# Tuning a nanobody against a fucolectin-4-like protein

The target is a fucolectin-4-like protein from Cyprinoidei, possibly a single domain of it: MLGSCTHTAGDNPWWRLALKEVHKVIRVSITNRGDCCAERIIGAQIRIGNSLANNGNSNELTAIFDFIQSGETKTFDFKPVKGRFVNIFLPGQGKYLTLCEVNVFAVKETPECSCVSN

The starting binder is a 113-residue nanobody: DVQLQASGGGSVQAGGSLRLSCVASQNVDTFPFAGWYRQVPGSQRERVALIVNGVTFYAGSVEGRFTISRDNAKNSIYLQMNNLKPEDSAVYYCRAYYGKLYWGQGTQVTVSS

Folding the sequences together gives this model.
């Protein structure tokens, strides 16, 4: 059983994870609500990048939700995208964005040290 | 229940075009989403194209070559496939949500080099 869910209602609701630094994001998994209204998440978008223009919802579209069964976790695998903002964005009027668990899988973008030694 | 009838598959030479049609038993404007998926034997079905509330999404491998559209007068969802490649060969399925998930029967697309 998952803990509490986040619920955002209204026009163009969104959710964001702000990473401390740029990461190469490779996978996101989403758990839909288990009690009702599983269809409400249809059309939500995963947006990943470094800009907060339009609340971060104008970054690269990496995935769009078709359907997630009630209480089911769906995993989105995509070509790695560099960013520090991972948004889940549900455009439209009178929408409900309910997320019961979001897992972001990423690799840090650490500069490689080119250490020269004799 | 919603009925989805996919058709328009066939054999074509590389570089050719096909248009797939998915006829629904009701007005396609009522679907929160609809889309096309394809499956090569031994693989999972993959998403090819979606349309959700006016927003389209295409797999990278087909972007610029395929177009999804709806025709509400004909209760139909189309996939226009241009500049076809041998790797586009698969069984194509339409899918829609209305109260629950529905799949159409598959239509075979074969692209020869």
């Amino acid at each position: 059983m998952l803990g509490s869910c986040t619920h955002t209602a209204g026009d163009n609701p969104w959710w964001r994870l702000a990473l401390k630094e740029v990461h190469k994001v490779i996978r996101v998994s989403i758990t839909n609500r288990g009690d009702c209204c599983a269809e409400r998440i249809i059309g939500a978008q995963i947006r990943i990048g470094n800009s907060l223009a339009n609340n971060g919802n104008s970054n690269e579209l990496t995935a769009i939700f078709d359907f997630i069964q009630s209480g089911e976790t769906k995993t989105f695998d995509f070509k790695p995208v560099k960013g520090r903002f991972v948004n889940i964005f549900l455009p439209g009027q009178g929408k409900y964005l309910t997320l019961c668990e979001v897992n972001v899988f990423a690799v840090k973008e650490t500069p490689e040290c080119s250490c020269v030694s004799n | 229940d919603v009925q989805l009838q996919a058709s328009g598959g066939g054999s074509v030479q590389a570089g050719g075009s096909l248009r797939l049609s998915c006829v629904a038993s009701q007005n396609v404007d009522t679907f929160p989403f609809a889309g096309w998926y394809r499956q090569v034997p031994g693989s999972q079905r993959e998403r090819v194209a979606l349309i959700v509330n006016g927003v389209t999404f295409y797999a990278g491998s087909v972007e610029g070559r395929f177009t999804i559209s709806r025709d509400n007068a004909k209760n139909s969802i189309y996939l226009q496939m241009n500049n076809l490649k041998p790797e586009d060969s698969a069984v194509y399925y339409c899918r829609a949500y209305y109260g629950k998930l529905y799949w159409g029967q598959g239509t075979q697309v074969t692209v020869s080099s």

Numbering runs sequentially along each chain and follows no antibody convention. All structures and outcomes here are computed, and no affinity has been measured.

The site combines target strand residues L61, A63 and I64, loop residues I42, D66 and F67, and helical E39. Binder F57 in CDR2 covers the strand, while P32 and F33 in CDR1, V52 in CDR2, and Y97 and L101 in CDR3 surround the loop residues. From the framework, Y37 hydrogen-bonds to target D66 and R47 to the backbone of target I64.

Each trial modifies the best design so far, called the reference, and is compared with it.

## Trial 1: position 32

With P to L at position 32, predicted affinity increases sharply. Leucine touches target I42, as proline did, and binder V55 picks up target I64. The longer, more flexible side chain may fit this hydrophobic spot better, or removing proline may let CDR1 settle. This design becomes the reference.

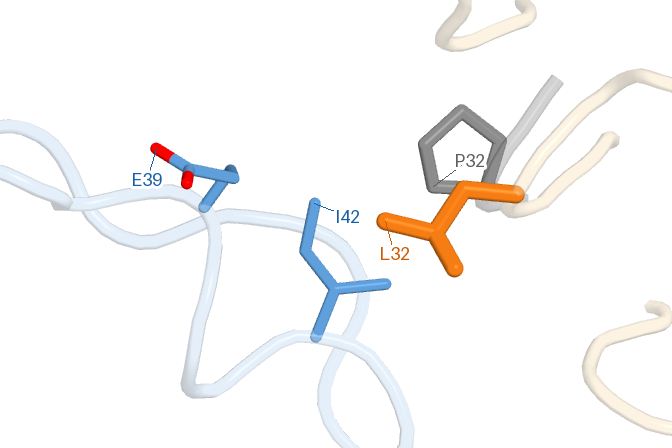
P to L at position 32 beside target E39 and I42, with the old side chain gray, the new one orange and target residues blue. These views use one predicted model apiece and draw its polar contacts as dashes; some don't hold up in repeat predictions, and the text doesn't count them.

## Trial 2: positions 32 and 52

Combining L to F at position 32 with V to L at position 52 makes the modelled interaction much weaker. No reliable pose emerges. In the reference, L32 meets target I42 and V52 meets target G43 and I64. Both replacements are bulkier, so crowding is plausible, though either could be responsible.

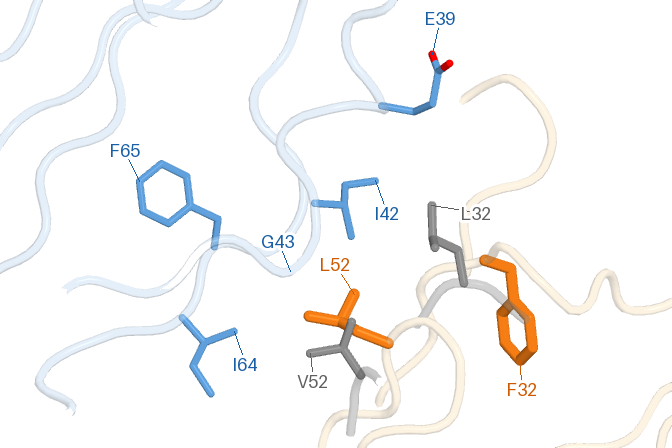
L to F at position 32 and V to L at position 52, with target E39, I42, G43, I64 and F65.

## Trial 3: positions 53 and 57

N to S at position 53 and F to L at position 57 send computed binding far down. Serine gives up a glancing contact with target P91. Leucine keeps target A63 and I64 but loses L61 and T62, which the phenyl ring reached.

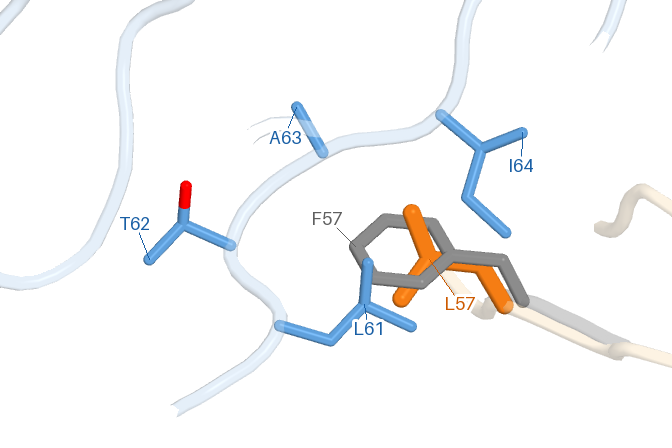
F to L at position 57, with target L61, T62, A63 and I64.

## Trial 4: position 57

F to L at position 57, now alone, again decreases predicted affinity steeply. Target L61 and T62 are lost as before, so the previous drop needs no help from position 53. Leucine is hydrophobic but apparently too small to cover this stretch of strand.

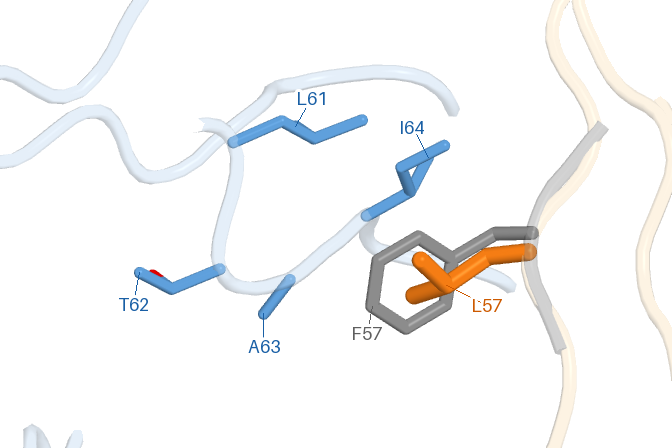
F to L at position 57 against target L61 through I64.

## Trial 5: positions 55 and 101

The modelled interaction gets much weaker with V to T at position 55 and L to M at position 101. The new residues still touch target I64 and F67, respectively, while binder F57 loses target T62. A hydroxyl beside isoleucine may be costly, but the pairing leaves the cause open.

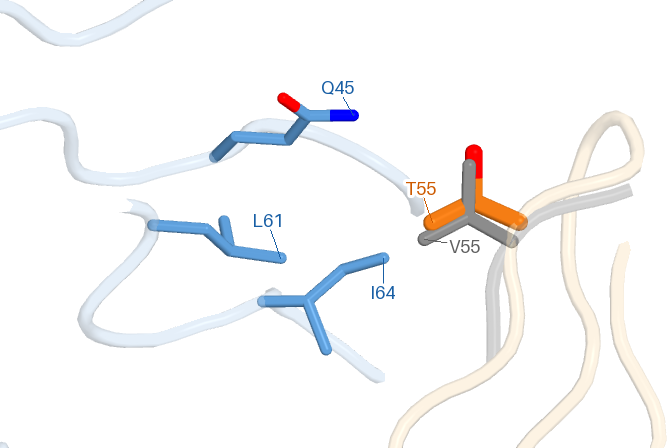
V to T at position 55, with target Q45, L61 and I64.

## Trial 6: position 53

N to D at position 53 leaves computed binding essentially unchanged. Asparagine grazes target P91, whereas aspartate grazes target K95. The charges are complementary, but the contact seems too peripheral to matter. The reference keeps N53.

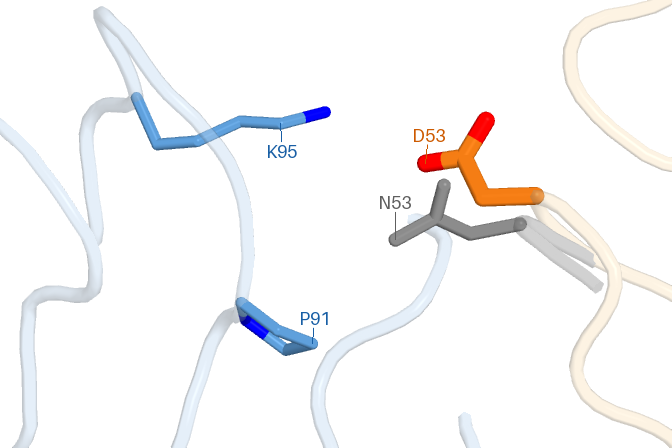
N to D at position 53, with target P91 and K95.

## Trial 7: position 33

After F to Y at position 33, predicted affinity decreases markedly. Tyrosine retains target I42 and D66 and even adds F67, so the contacts do not explain the loss. Its hydroxyl may be buried without a good hydrogen-bond partner.

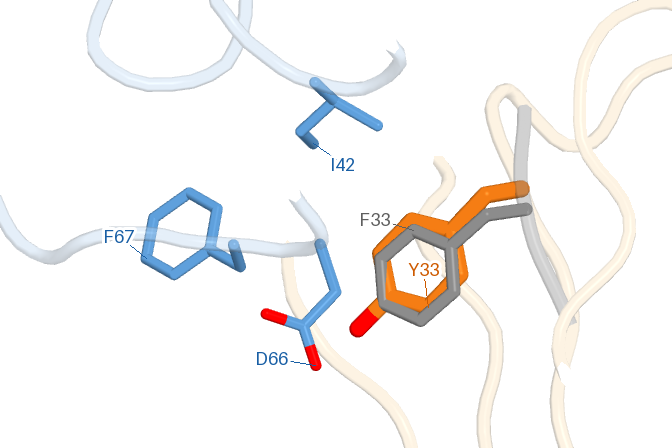
F to Y at position 33, with target I42, D66 and F67.

## Trial 8: positions 33 and 97

F to H at position 33 plus Y to D at position 97 takes computed binding far down. The nanobody has no dependable placement. Reference F33 lies against target I42 and D66, and Y97 against target E39, I42 and F67. Both substitutions remove hydrophobic surface, and aspartate could also repel E39.

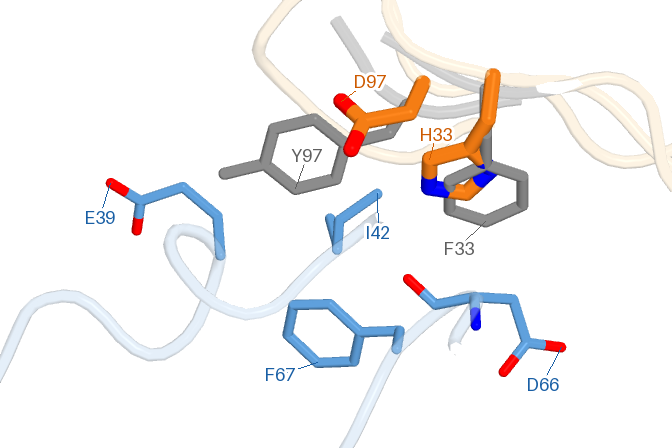
F to H at position 33 and Y to D at position 97, laid onto the reference pose with target E39, I42, D66 and F67.

## Trial 9: position 57

For F to H at position 57, the modelled interaction gets much weaker. The pose becomes uncertain. Histidine is aromatic, but smaller and more polar than phenylalanine, and probably a poor cover for target L61 through I64.

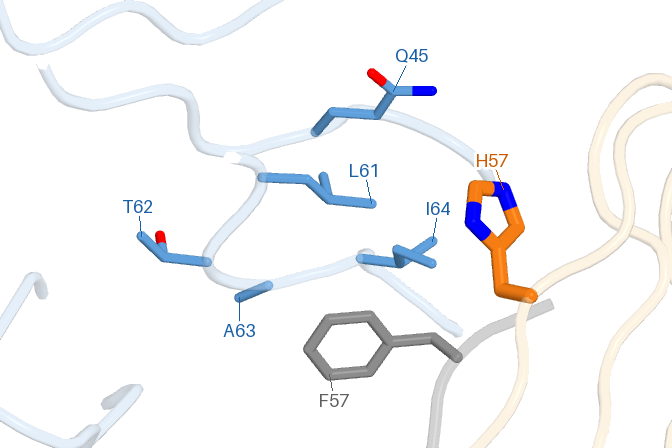
F to H at position 57, with target Q45 and L61 through I64.

## Trial 10: positions 33 and 97

Pairing F to Y at position 33 with Y to R at position 97 greatly decreases predicted affinity. No convincing complex forms. Arginine might pair with target E39, but it replaces the ring against target I42 and F67. Since Y33 is already costly alone, arginine's share is unknown.

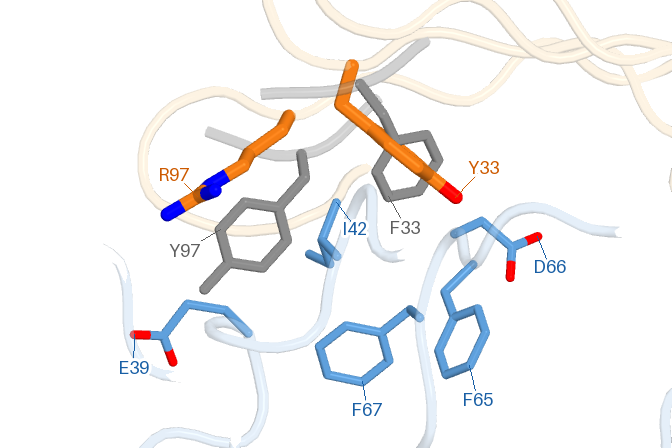
F to Y at position 33 and Y to R at position 97, laid onto the reference pose with target E39, I42 and F65 through F67.

## Trial 11: positions 54 and 57

With G to S at position 54 and F to W at position 57, computed binding goes up. Neither residue at 54 makes a lasting target contact. Tryptophan keeps target A63 and I64, lets go of L61, and hydrogen-bonds to the T62 backbone, presumably through the indole NH that phenylalanine lacks. That makes it the likelier contributor, though it is not isolated.

Binder R47 also shifts, trading target D66 and its bond to the I64 backbone for packing on F76, close to the like-charged K74. Both substitutions enter the reference.

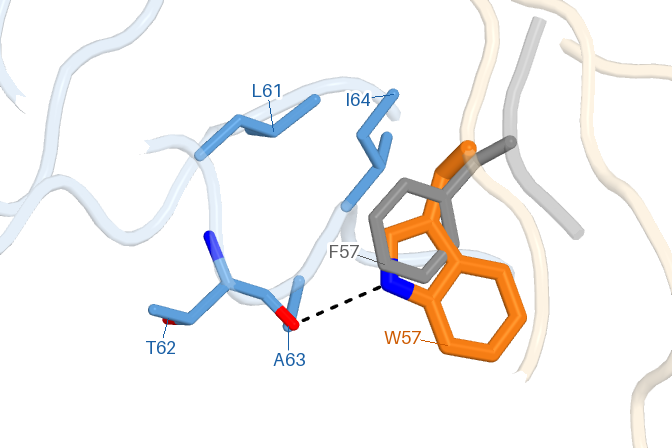
F to W at position 57, with target L61, T62, A63 and I64.

## Trial 12: positions 50 and 52

L to V at position 50 with V to K at position 52 makes the modelled interaction far weaker. The binder finds no trustworthy pose. Reference L50 rests on target D66 and V52 on target G43. Valine may fall short of the first, while lysine may force a long, charged chain into a tight space at the second.

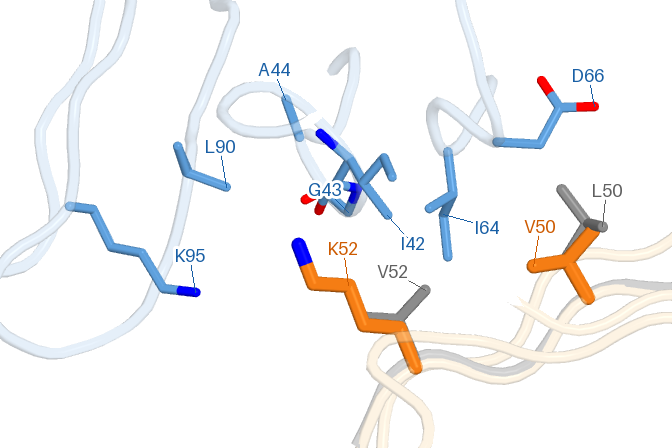
L to V at position 50 and V to K at position 52, laid onto the reference pose with target residues including G43, I64 and D66.

## Trial 13: positions 32 and 95

Predicted affinity decreases heavily on changing L to Y at position 32 and R to F at position 95. The placement is unresolved. Phenylalanine cannot reproduce R95's salt bridge to target D66, and tyrosine may overfill L32's place against target E39 and I42. Either could suffice.

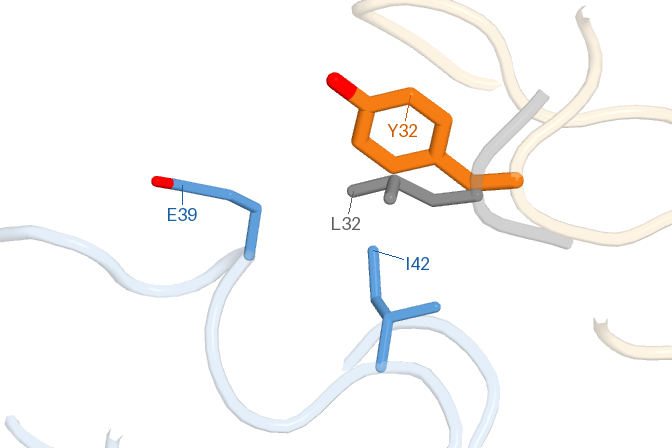
L to Y at position 32, with target E39 and I42.

## Trial 14: positions 55 and 97

V to T at position 55 and Y to N at position 97 bring computed binding far down. There is no credible pose to inspect. Threonine adds polarity where valine meets target I64, and asparagine removes the ring spanning target E39, I42 and F67. Their effects cannot be separated.

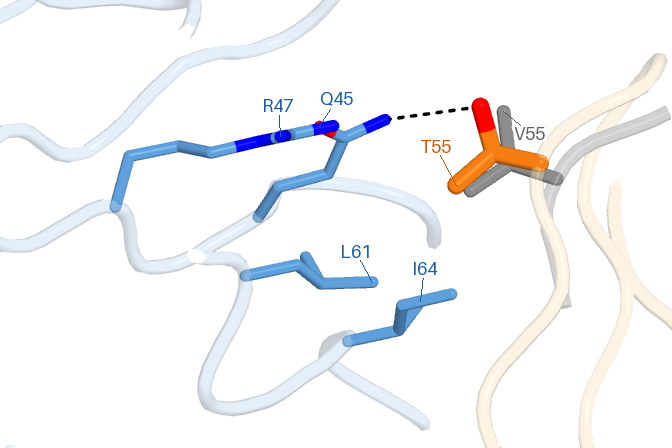
V to T at position 55, with target Q45, R47, L61 and I64.

## Trial 15: positions 55 and 57

The modelled interaction gets weaker with V to L at position 55 and W to F at position 57. Leucine extends beyond target I64 to Q45 and L61. Phenylalanine covers target L61 through I64 but loses the T62 hydrogen bond, while binder R47 regains the I64 backbone and leaves F76. With S54 still present, the decline fits a preference for tryptophan, although L55 may contribute.

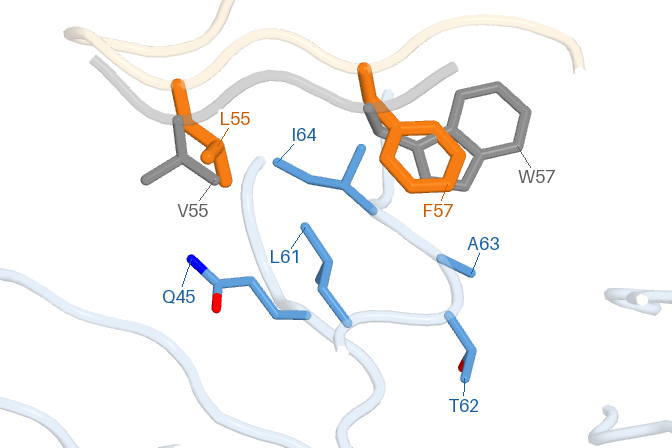
V to L at position 55 and W to F at position 57, with target Q45 and L61 through I64.

## Trial 16: positions 52 and 97

V to N at position 52 alongside Y to F at position 97 produces a large decrease in predicted affinity. Asparagine stays on target G43 and adds a hydrogen bond to its backbone. Phenylalanine keeps target E39 and I42 but loses F67. The new bond may not repay the cost of burying an amide, or the lost aromatic contact may dominate.

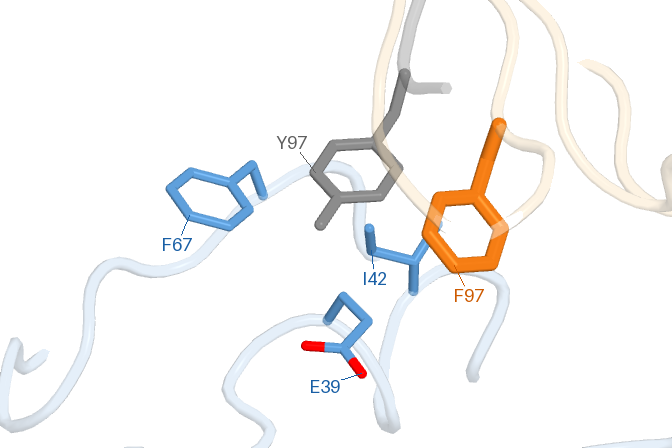
Y to F at position 97, with target E39, I42 and F67.

## Trial 17: positions 33 and 97

Computed binding goes down sharply with F to Y at position 33 and Y to S at position 97. No pose is well defined. Serine is probably too short to span target E39, I42 and F67, but the previously costly Y33, near target I42 and D66, confounds the result.

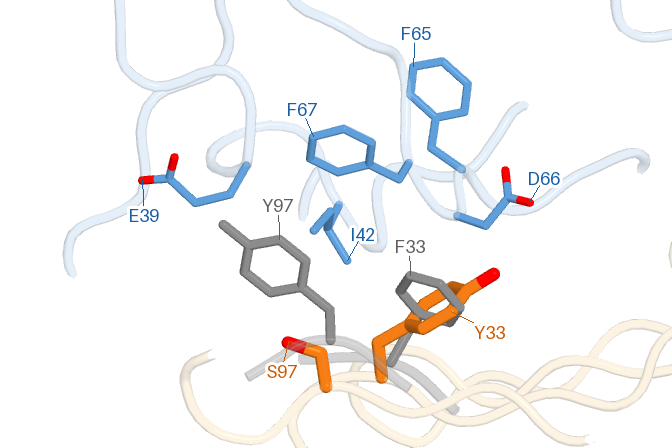
F to Y at position 33 and Y to S at position 97, laid onto the reference pose with target E39, I42 and F65 through F67.

## Trial 18: positions 98 and 101

With Y to H at position 98 and L to P at position 101, the modelled interaction gets stronger. Neither residue at 98 touches the target consistently, and proline meets target F67 as leucine did. Binder F33 gains target F67 and W57 gains target L61, though R95 comes near the like-charged target K74. Proline may stiffen CDR3 in a useful shape, but credit belongs to the pair, and both are kept.

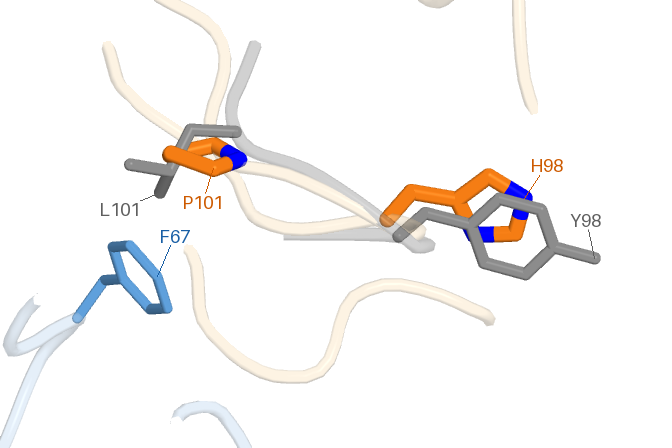
Y to H at position 98 and L to P at position 101, with target F67.

## The resulting design

The best design overall comes from trial 18: DVQLQASGGGSVQAGGSLRLSCVASQNVDTFLFAGWYRQVPGSQRERVALIVNSVTWYAGSVEGRFTISRDNAKNSIYLQMNNLKPEDSAVYYCRAYHGKPYWGQGTQVTVSS

It differs from the start at L32, S54, W57, H98 and P101. Its interface is modelled with confidence, and its predicted affinity is far higher.

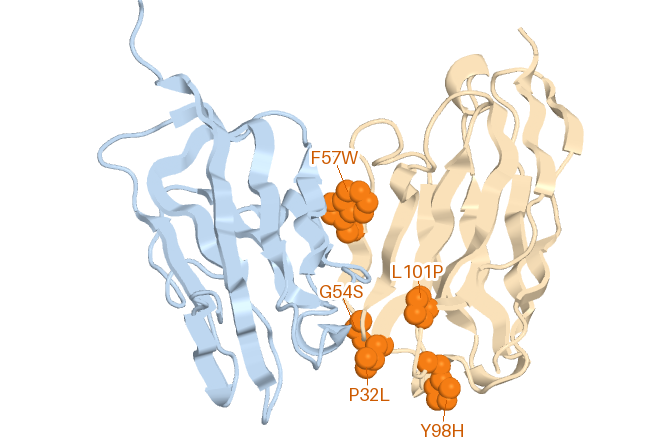
The final complex, with the target pale blue, the binder pale orange and side chains that differ from the start as orange spheres.

## What this target wants

The predictions favor close-fitting hydrophobic cover on two patches. Around target I42 and F67, that means leucine at binder position 32, phenylalanine at 33 and tyrosine at 97, with proline accepted at 101. Along target L61 through I64, it means a large aromatic at 57, preferably tryptophan with its backbone hydrogen bond, supported by L50 and the compact valines at 52 and 55. Binder Y37 and R95 supply polar partners for target D66, and R47 bonds to the target I64 backbone.

The clearest things to avoid are leucine or histidine at 57 and tyrosine at 33. Paired substitutions also caution, less directly, against aromatics at 32, polar residues at 52 or 55, and replacing R95 or Y97. Extra contacts alone do not ensure stronger predicted binding.